Single and double replacements in a minibinder against peptide deformylase

The target is bacterial peptide deformylase, the enzyme that removes the formyl group from the N-terminal methionine of new proteins. The site is a surface of helices and loops that mixes hydrophobic patches, exposed backbone and acidic side chains. Nothing here is measured: the structures and all effects on binding are computed predictions.

Target sequence: MILRIRALGDPVLREPARPVTEFGPSLRTLFDDMVETMVAAPGVGLAAPQVGLSLRLFVFDDGETGPMFMANPELLEPVGELLEDEGCLSIPGPYYPTPRHARVRCAGQDLEGEPYEMIGEGLLARIFQHETDHLDGMLYIDRLDEEGRRDVMAQLRRIEMGLSEPGRTAPEETEPEETEPEETTKD

Starting binder, 69 residues: SKYFRPIEEAKEKVDSLSIEELREIVENKKFEPYEEWLERLKDSELKSPYAQKIFFRGYARLRLKELEQ

The predicted pose of the binder on its target:
Amino acid sequence: MILRIRALGDPVLREPARPVTEFGPSLRTLFDDMVETMVAAPGVGLAAPQVGLSLRLFVFDDGETGPMFMANPELLEPVGELLEDEGCLSIPGPYYPTPRHARVRCAGQDLEGEPYEMIGEGLLARIFQHETDHLDGMLYIDRLDEEGRRDVMAQLRRIEMGLSEPGRTAPEETEPEETEPEETTKD
Amino acid sequence: SKYFRPIEEAKEKVDSLSIEELREIVENKKFEPYEEWLERLKDSELKSPYAQKIFFRGYARLRLKELEQ
Repeated sequence: MILRIRALGDPVLREPARPVTEFGPSLRTLFDDMVETMVAAPGVGLAAPQVGLSLRLFVFDDGETGPMFMANPELLEPVGELLEDEGCLSIPGPYYPTPRHARVRCAGQDLEGEPYEMIGEGLLARIFQHETDHLDGMLYIDRLDEEGRRDVMAQLRRIEMGLSEPGRTAPEETEPEETEPEETTKD
Repeated sequence: SKYFRPIEEAKEKVDSLSIEELREIVENKKFEPYEEWLERLKDSELKSPYAQKIFFRGYARLRLKELEQ
């Protein structure tokens, strides 16, 4: 099932999420629904607060084995720096160069509650940091300087003003990753 | 407006594939027959080659699951 992605302004995006304590069949259903939602958007990561659930979990695709699940993540041993474009499915349209660590170790639990960890580098490091921020009520705009935050918010306001007119649709957001600036082929 | 819709075109292509073709994509064994479609995704909002592969294979996986029910 495609879940509704919550946009900036929804209080759930600003709440610290609660730990996952139950690893039953309903968690598998949520995983499947979040993966479907992430792919259809399209995106490469999606956190539970973005679909209205204040739970410390996210889904992502590592580019190798396919979609994966992470509950109760902890980011460890950050190394290096990246500054590349980042966007968010909850802030549809804009993206901006966003500082992240180039490498992190993400430790948490799988769908069965078993511990596992992954080393993230490059895009995967950005995904782990981006999705974990959501679980703490943080958005990528919180990591920008004042000019960057103002620029993103101005872009978003222009898009939302267009959305207030009949028959208009919002542009879809790209993945929350290190991307080159997207060129719109325009309206 | 947009004249170029690479995400929607890629979805339409994947929706036309057989179960066996979808399995080949999902299992990452025969990406080469679909390199043309990955190349078209370079003109989308998915600017990273990494994200393009994730999307194409992810959508194929969803379609395969739908057909196998």

The starting binder meets the target mainly through its fourth helix, where Ile54, Phe55, Tyr59 and Leu62 together cover target Val39, Pro42 and Val44. Each mutant is made from, and compared with, the best design so far, called the parent.

1. The R61Y mutant is predicted to engage the target less strongly than the parent does. Binder Arg61, in helix 4, rests against target Pro67, whereas the tyrosine version cannot be placed reliably. A flexible, positive side chain may suit this acidic neighbourhood better than a ring.

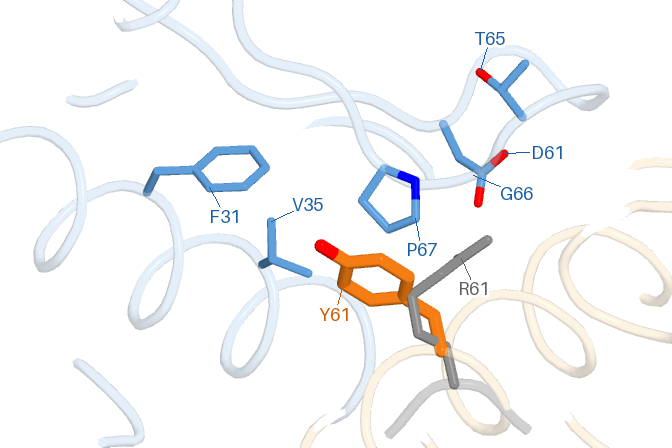
R61Y with the old side chain in gray, the new one in orange, and target residues including Val35, Asp61 and Pro67 in blue. Each close-up shows one of several predicted models, with close polar atoms joined by dashes; only those that persist from model to model count as bonds in the text.

2. As a result of K11V, much predicted affinity is lost. Lys11, in binder helix 1, donates a hydrogen bond to the backbone of target Ala40. The mutant has no dependable pose, plausibly because valine's short, nonpolar side chain cannot make that bond.

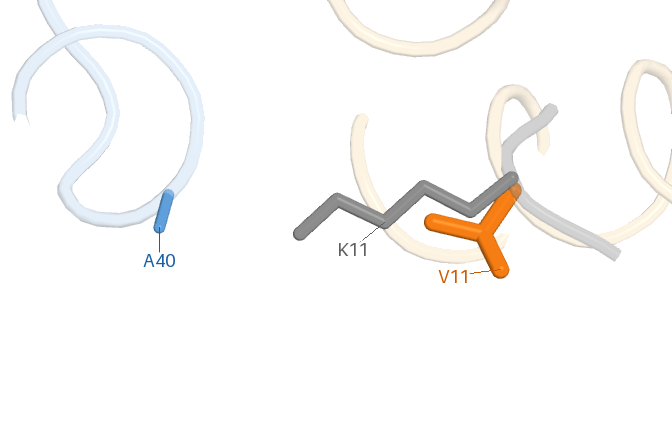
K11V beside target Ala40.

3. The mutant with L46R and R57N looks, as modelled, like a far worse binder than the parent. Binder loop residue Leu46 lies against target Pro42, and Arg57 in helix 4 hydrogen-bonds to the target backbone at Gly63 and Glu64. The mutant's placement is uncertain, and either replacement could be responsible.

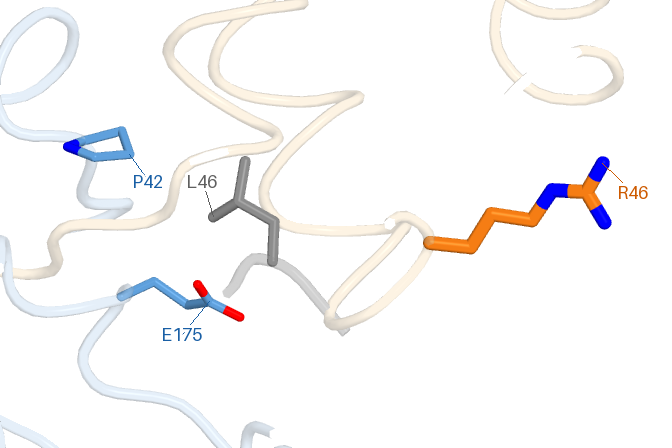
L46R laid onto the parent's pose, with target Pro42 and Glu175.

4. The K2Y form is expected to grip the target less tightly. Lys2, in the binder's N-terminal loop, has no lasting contact with the target, and the tyrosine version has no clear pose. The contacts do not explain this loss.

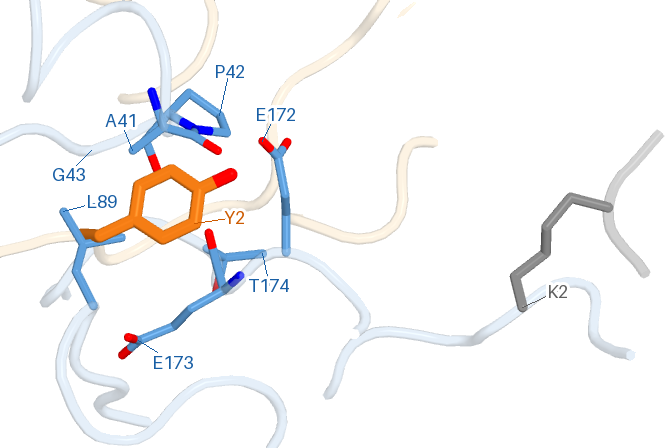
K2Y laid onto the parent's pose, near target Pro42, Leu89 and Glu172.

5. The A51E mutant is predicted to engage the target far more strongly than the parent does. Ala51, in binder helix 4, only grazes target Val44 and Glu175, while glutamate lies against Val44, Leu123 and Glu183. The binder shifts: its Lys29 gains a hydrogen bond to the backbone of target Gly63, and its Arg61 a salt bridge with target Asp61. The longer side chain probably fills space that alanine leaves open and seats the helix better. A51E is carried forward.

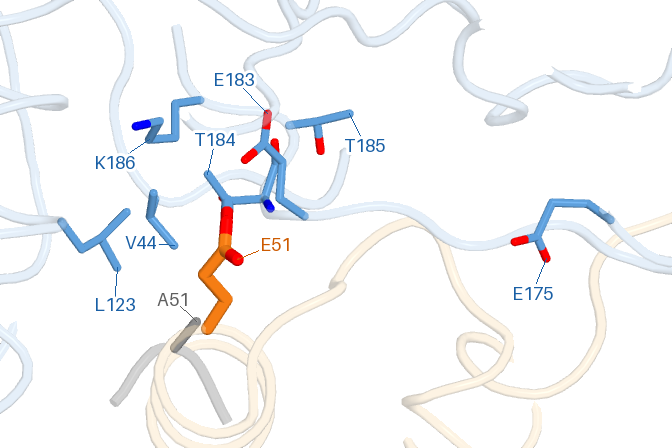
A51E with target Val44, Leu123, Glu175 and Glu183.

6. With R5E and E51A together, computed affinity falls sharply. Arg5, in binder helix 1, has no stable target partner, but Glu51 contacts target Val44, Leu123 and Glu183. No reliable pose emerges. Undoing the previous gain could account for the fall, leaving the effect of R5E unknown.

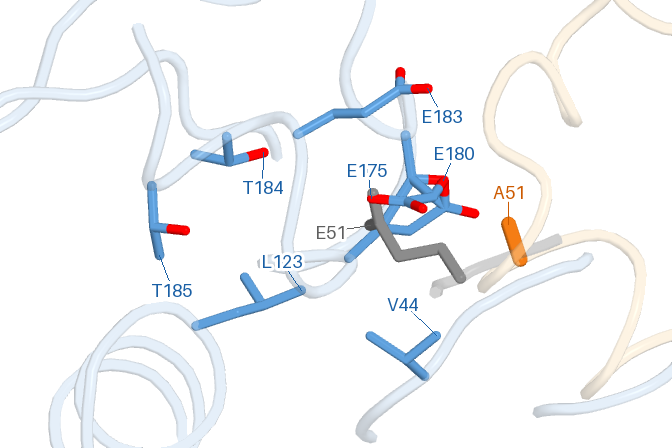
E51A with target Val44, Leu123 and Glu183.

7. The mutant with D43S and I54E looks like a much worse binder than the parent in the prediction. Asp43, in binder helix 3, makes no consistent contact, while Ile54 sits against target Val44, Asp61 and Gly63. The mutant's position is unresolved. A carboxylate beside target Asp61 is a likely penalty, though the replacements are not tested separately.

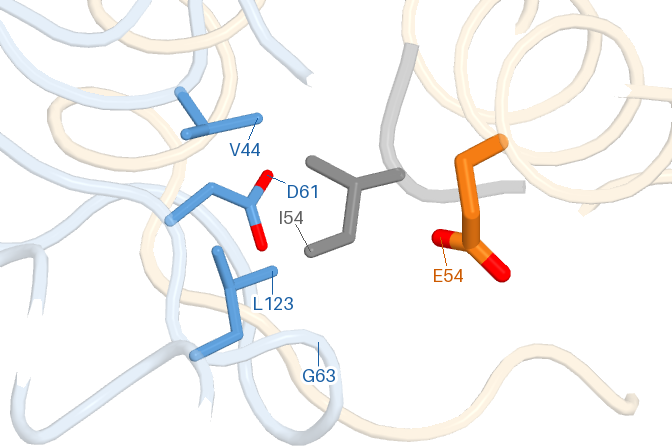
I54E laid onto the parent's pose, with target Val44, Asp61, Gly63 and Leu123.

8. The E45R form is predicted to grip the target more tightly. Binder loop residue Glu45 touches only target Pro42. Arginine keeps that contact, hydrogen-bonds to the proline's backbone, and both leans on and hydrogen-bonds to target Tyr95. Reaching Tyr95, or shedding a negative charge near an acidic target, may explain the gain. E45R joins A51E in the parent.

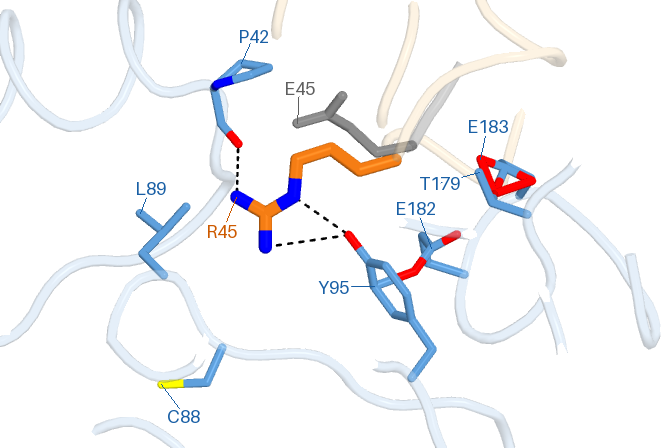
E45R with target Pro42, Leu89 and Tyr95.

9. The S1L mutant is modelled as engaging the target far less strongly than the parent does. In this parent, the binder's N-terminal Ser1 hydrogen-bonds to target Glu165. Leucine gives no trustworthy pose, suggesting that a small polar residue helps secure this end.

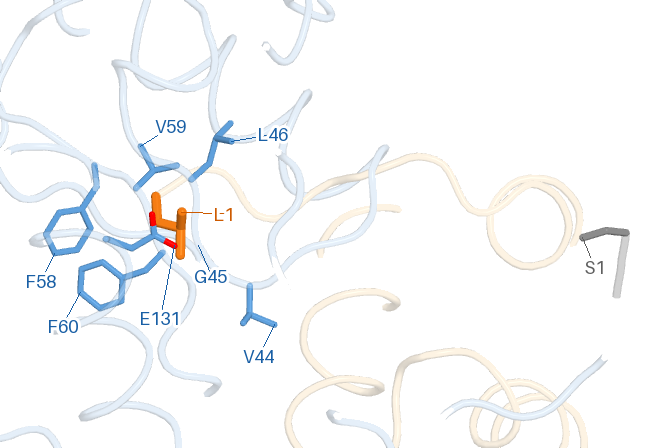
S1L laid onto the parent's pose, with target Val44, Leu46, Phe58 and Glu131.

10. As a result of R45Q, predicted affinity is neither clearly gained nor lost. In a shifted pose, binder Gln45 still lies against target Pro42 and Tyr95, and a backbone hydrogen bond to Tyr95 takes the place of arginine's hydrogen bonds. Positive charge therefore seems dispensable here. The parent keeps Arg45.

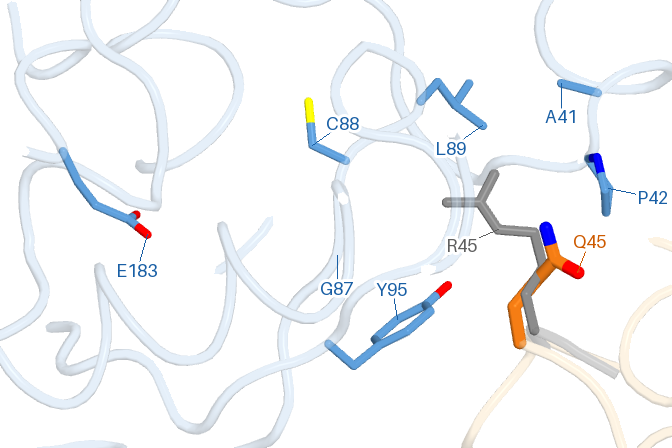
R45Q with target Pro42, Cys88 and Tyr95.

11. The mutant with K2H and I7M looks, by computation, like a far worse binder than the parent. Binder Lys2 just brushes target Glu165, and Ile7, in helix 1, presses on target Pro42. The mutant cannot be positioned with confidence. Disturbed packing around the proline is possible, but neither replacement can be singled out.

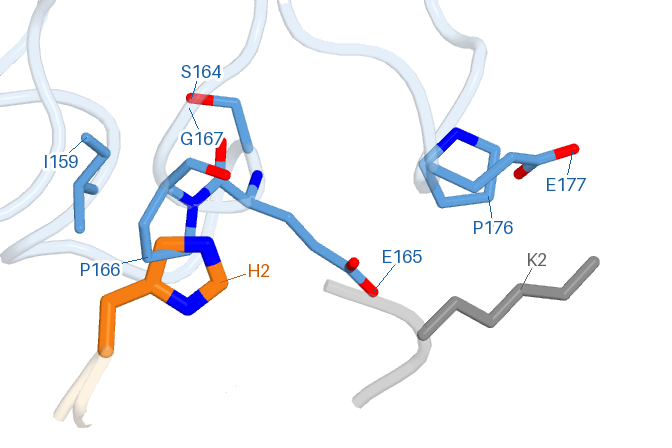
K2H laid onto the parent's pose, near target Ser164, Glu165 and Pro166.

12. The S1V form is expected to grip the target much less tightly. Binder Val1 loses serine's hydrogen bond to target Glu165 and finds no regular partner. The pose moves, bringing binder Lys47 onto target Tyr95 without making up the loss. As with leucine, a hydrophobic side chain appears unsuited to this terminus.

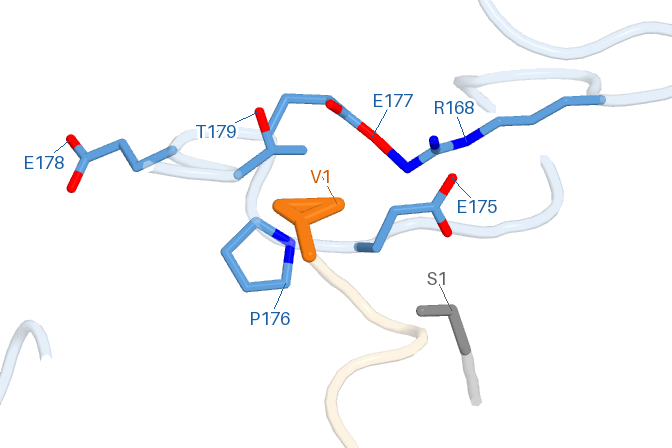
S1V with the parent laid onto the new pose, near target Arg168, Glu175 and Glu177.

13. The mutant with R45M and Y50L is predicted to engage the target more strongly than the parent does. Binder Met45 keeps the packing against target Pro42 and Tyr95, exchanging arginine's hydrogen bonds for a backbone bond to Tyr95. In helix 4, Leu50 stays on target Leu123 but gives up tyrosine's contact with Gly63 and its bond to the Asp62 backbone. The pose shifts, and binder Lys47 meets target Tyr95. Nonpolar side chains may suit both patches, but the credit cannot be divided. Both replacements are carried forward.

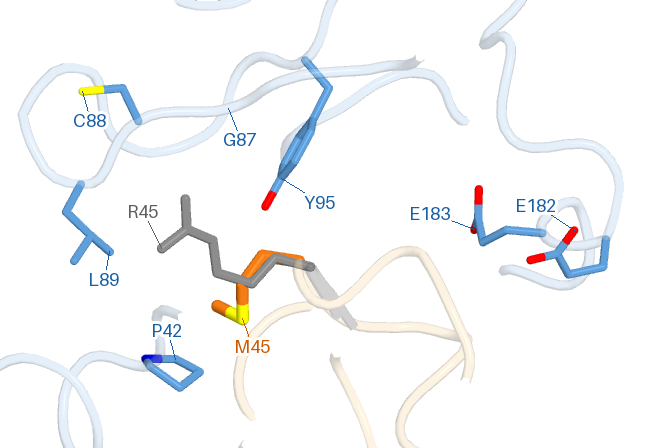
R45M with target Pro42, Leu89 and Tyr95.

14. As a result of D43E, modelled affinity drops. Neither aspartate nor glutamate at this helix 3 position holds a target contact, yet binder Lys29 loses its hydrogen bond to the backbone of target Gly63. The cost is presumably indirect.

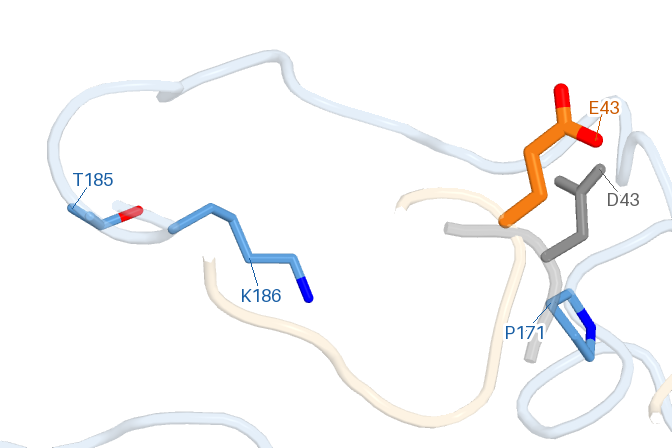
D43E with target Pro171, Thr185 and Lys186.

15. The K42R mutant looks like a far worse binder than the parent when modelled. Binder position 42, also in helix 3, has no persistent target contact with either side chain. The pose shifts and the bond from binder Lys29 to target Gly63 again disappears, though the contacts do not show why so mild a replacement does this.

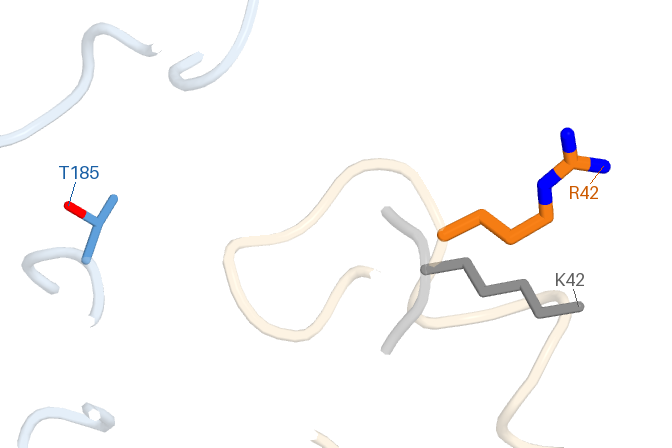
K42R with target Thr185.

16. The G58Y form is predicted to grip the target far less tightly. Gly58, in binder helix 4, scarcely reaches target Val39. Tyrosine contacts target Val35, Glu36 and Val39, but with the binder in a different pose. The ring probably prevents the close approach that glycine allows, so added local contact need not improve the whole interface.

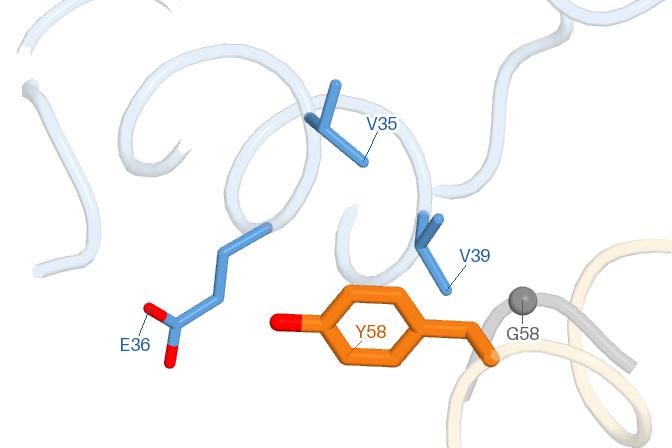
G58Y with target Val35, Glu36 and Val39.

17. The K29G mutant is expected to engage the target much less strongly than the parent does. Binder loop residue Lys29 hydrogen-bonds to the backbone of target Gly63 and forms a salt bridge with Glu64, and glycine does neither. As the pose shifts, binder Ile54 picks up target Asp62, but Met45 loses its hold on target Pro42 and Tyr95. Lys29 thus seems to help position the whole binder, and the parent keeps it.

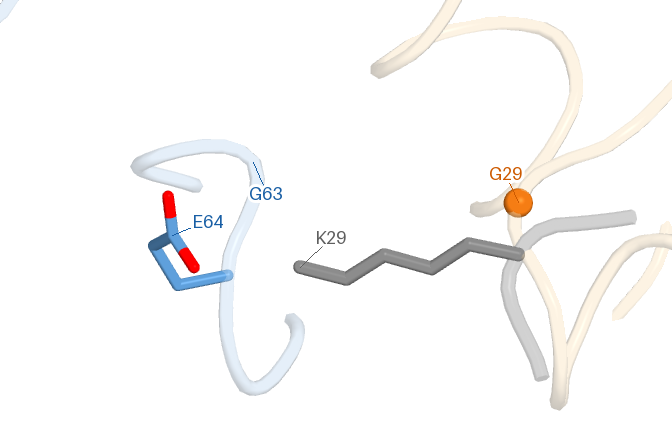
K29G with target Gly63 and Glu64.

The best design overall is mutant 13, which differs from the start by E45M, Y50L and A51E. It is predicted to bind far better than the start, and its interface is modelled with confidence.

Final binder: SKYFRPIEEAKEKVDSLSIEELREIVENKKFEPYEEWLERLKDSMLKSPLEQKIFFRGYARLRLKELEQ

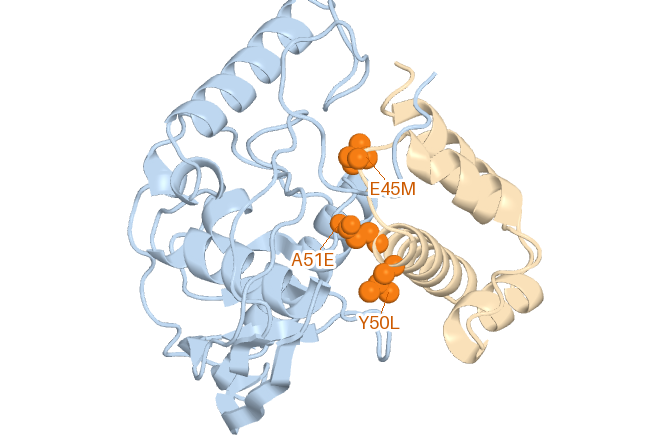
The final complex, with the target in pale blue, the binder in pale orange, and the side chains that differ from the start as orange spheres.

Against this target, the predictions favor a fourth helix that lays nonpolar side chains on the hydrophobic patches: binder Leu50 on target Leu123, Ile54 on Val44, Phe55 on Pro42, and Tyr59 and Leu62 on Val39. Glutamate is strongly preferred to alanine at binder position 51, where in the final design it spans target Val44 and Leu123 and forms a salt bridge with Arg126. Binder Ile7 and Leu46 add packing around target Pro42. Position 45 is best served by a long side chain, neutral or positive, that reaches both target Pro42 and Tyr95.

Around this core, the predictions favor polar anchors: binder Lys11 for the backbone of target Ala40, and Lys29, Arg57 and Arg61 for the target's acidic loop from Asp61 to Glu64. They disfavor a bulky ring at binder position 58, hydrophobic residues in place of Ser1, shortening either anchoring lysine and, less certainly, an acid at position 54. Binder Lys2, Lys42 and Asp43 are also best retained, since replacing them lowers predicted binding even though they have little or no contact with the target.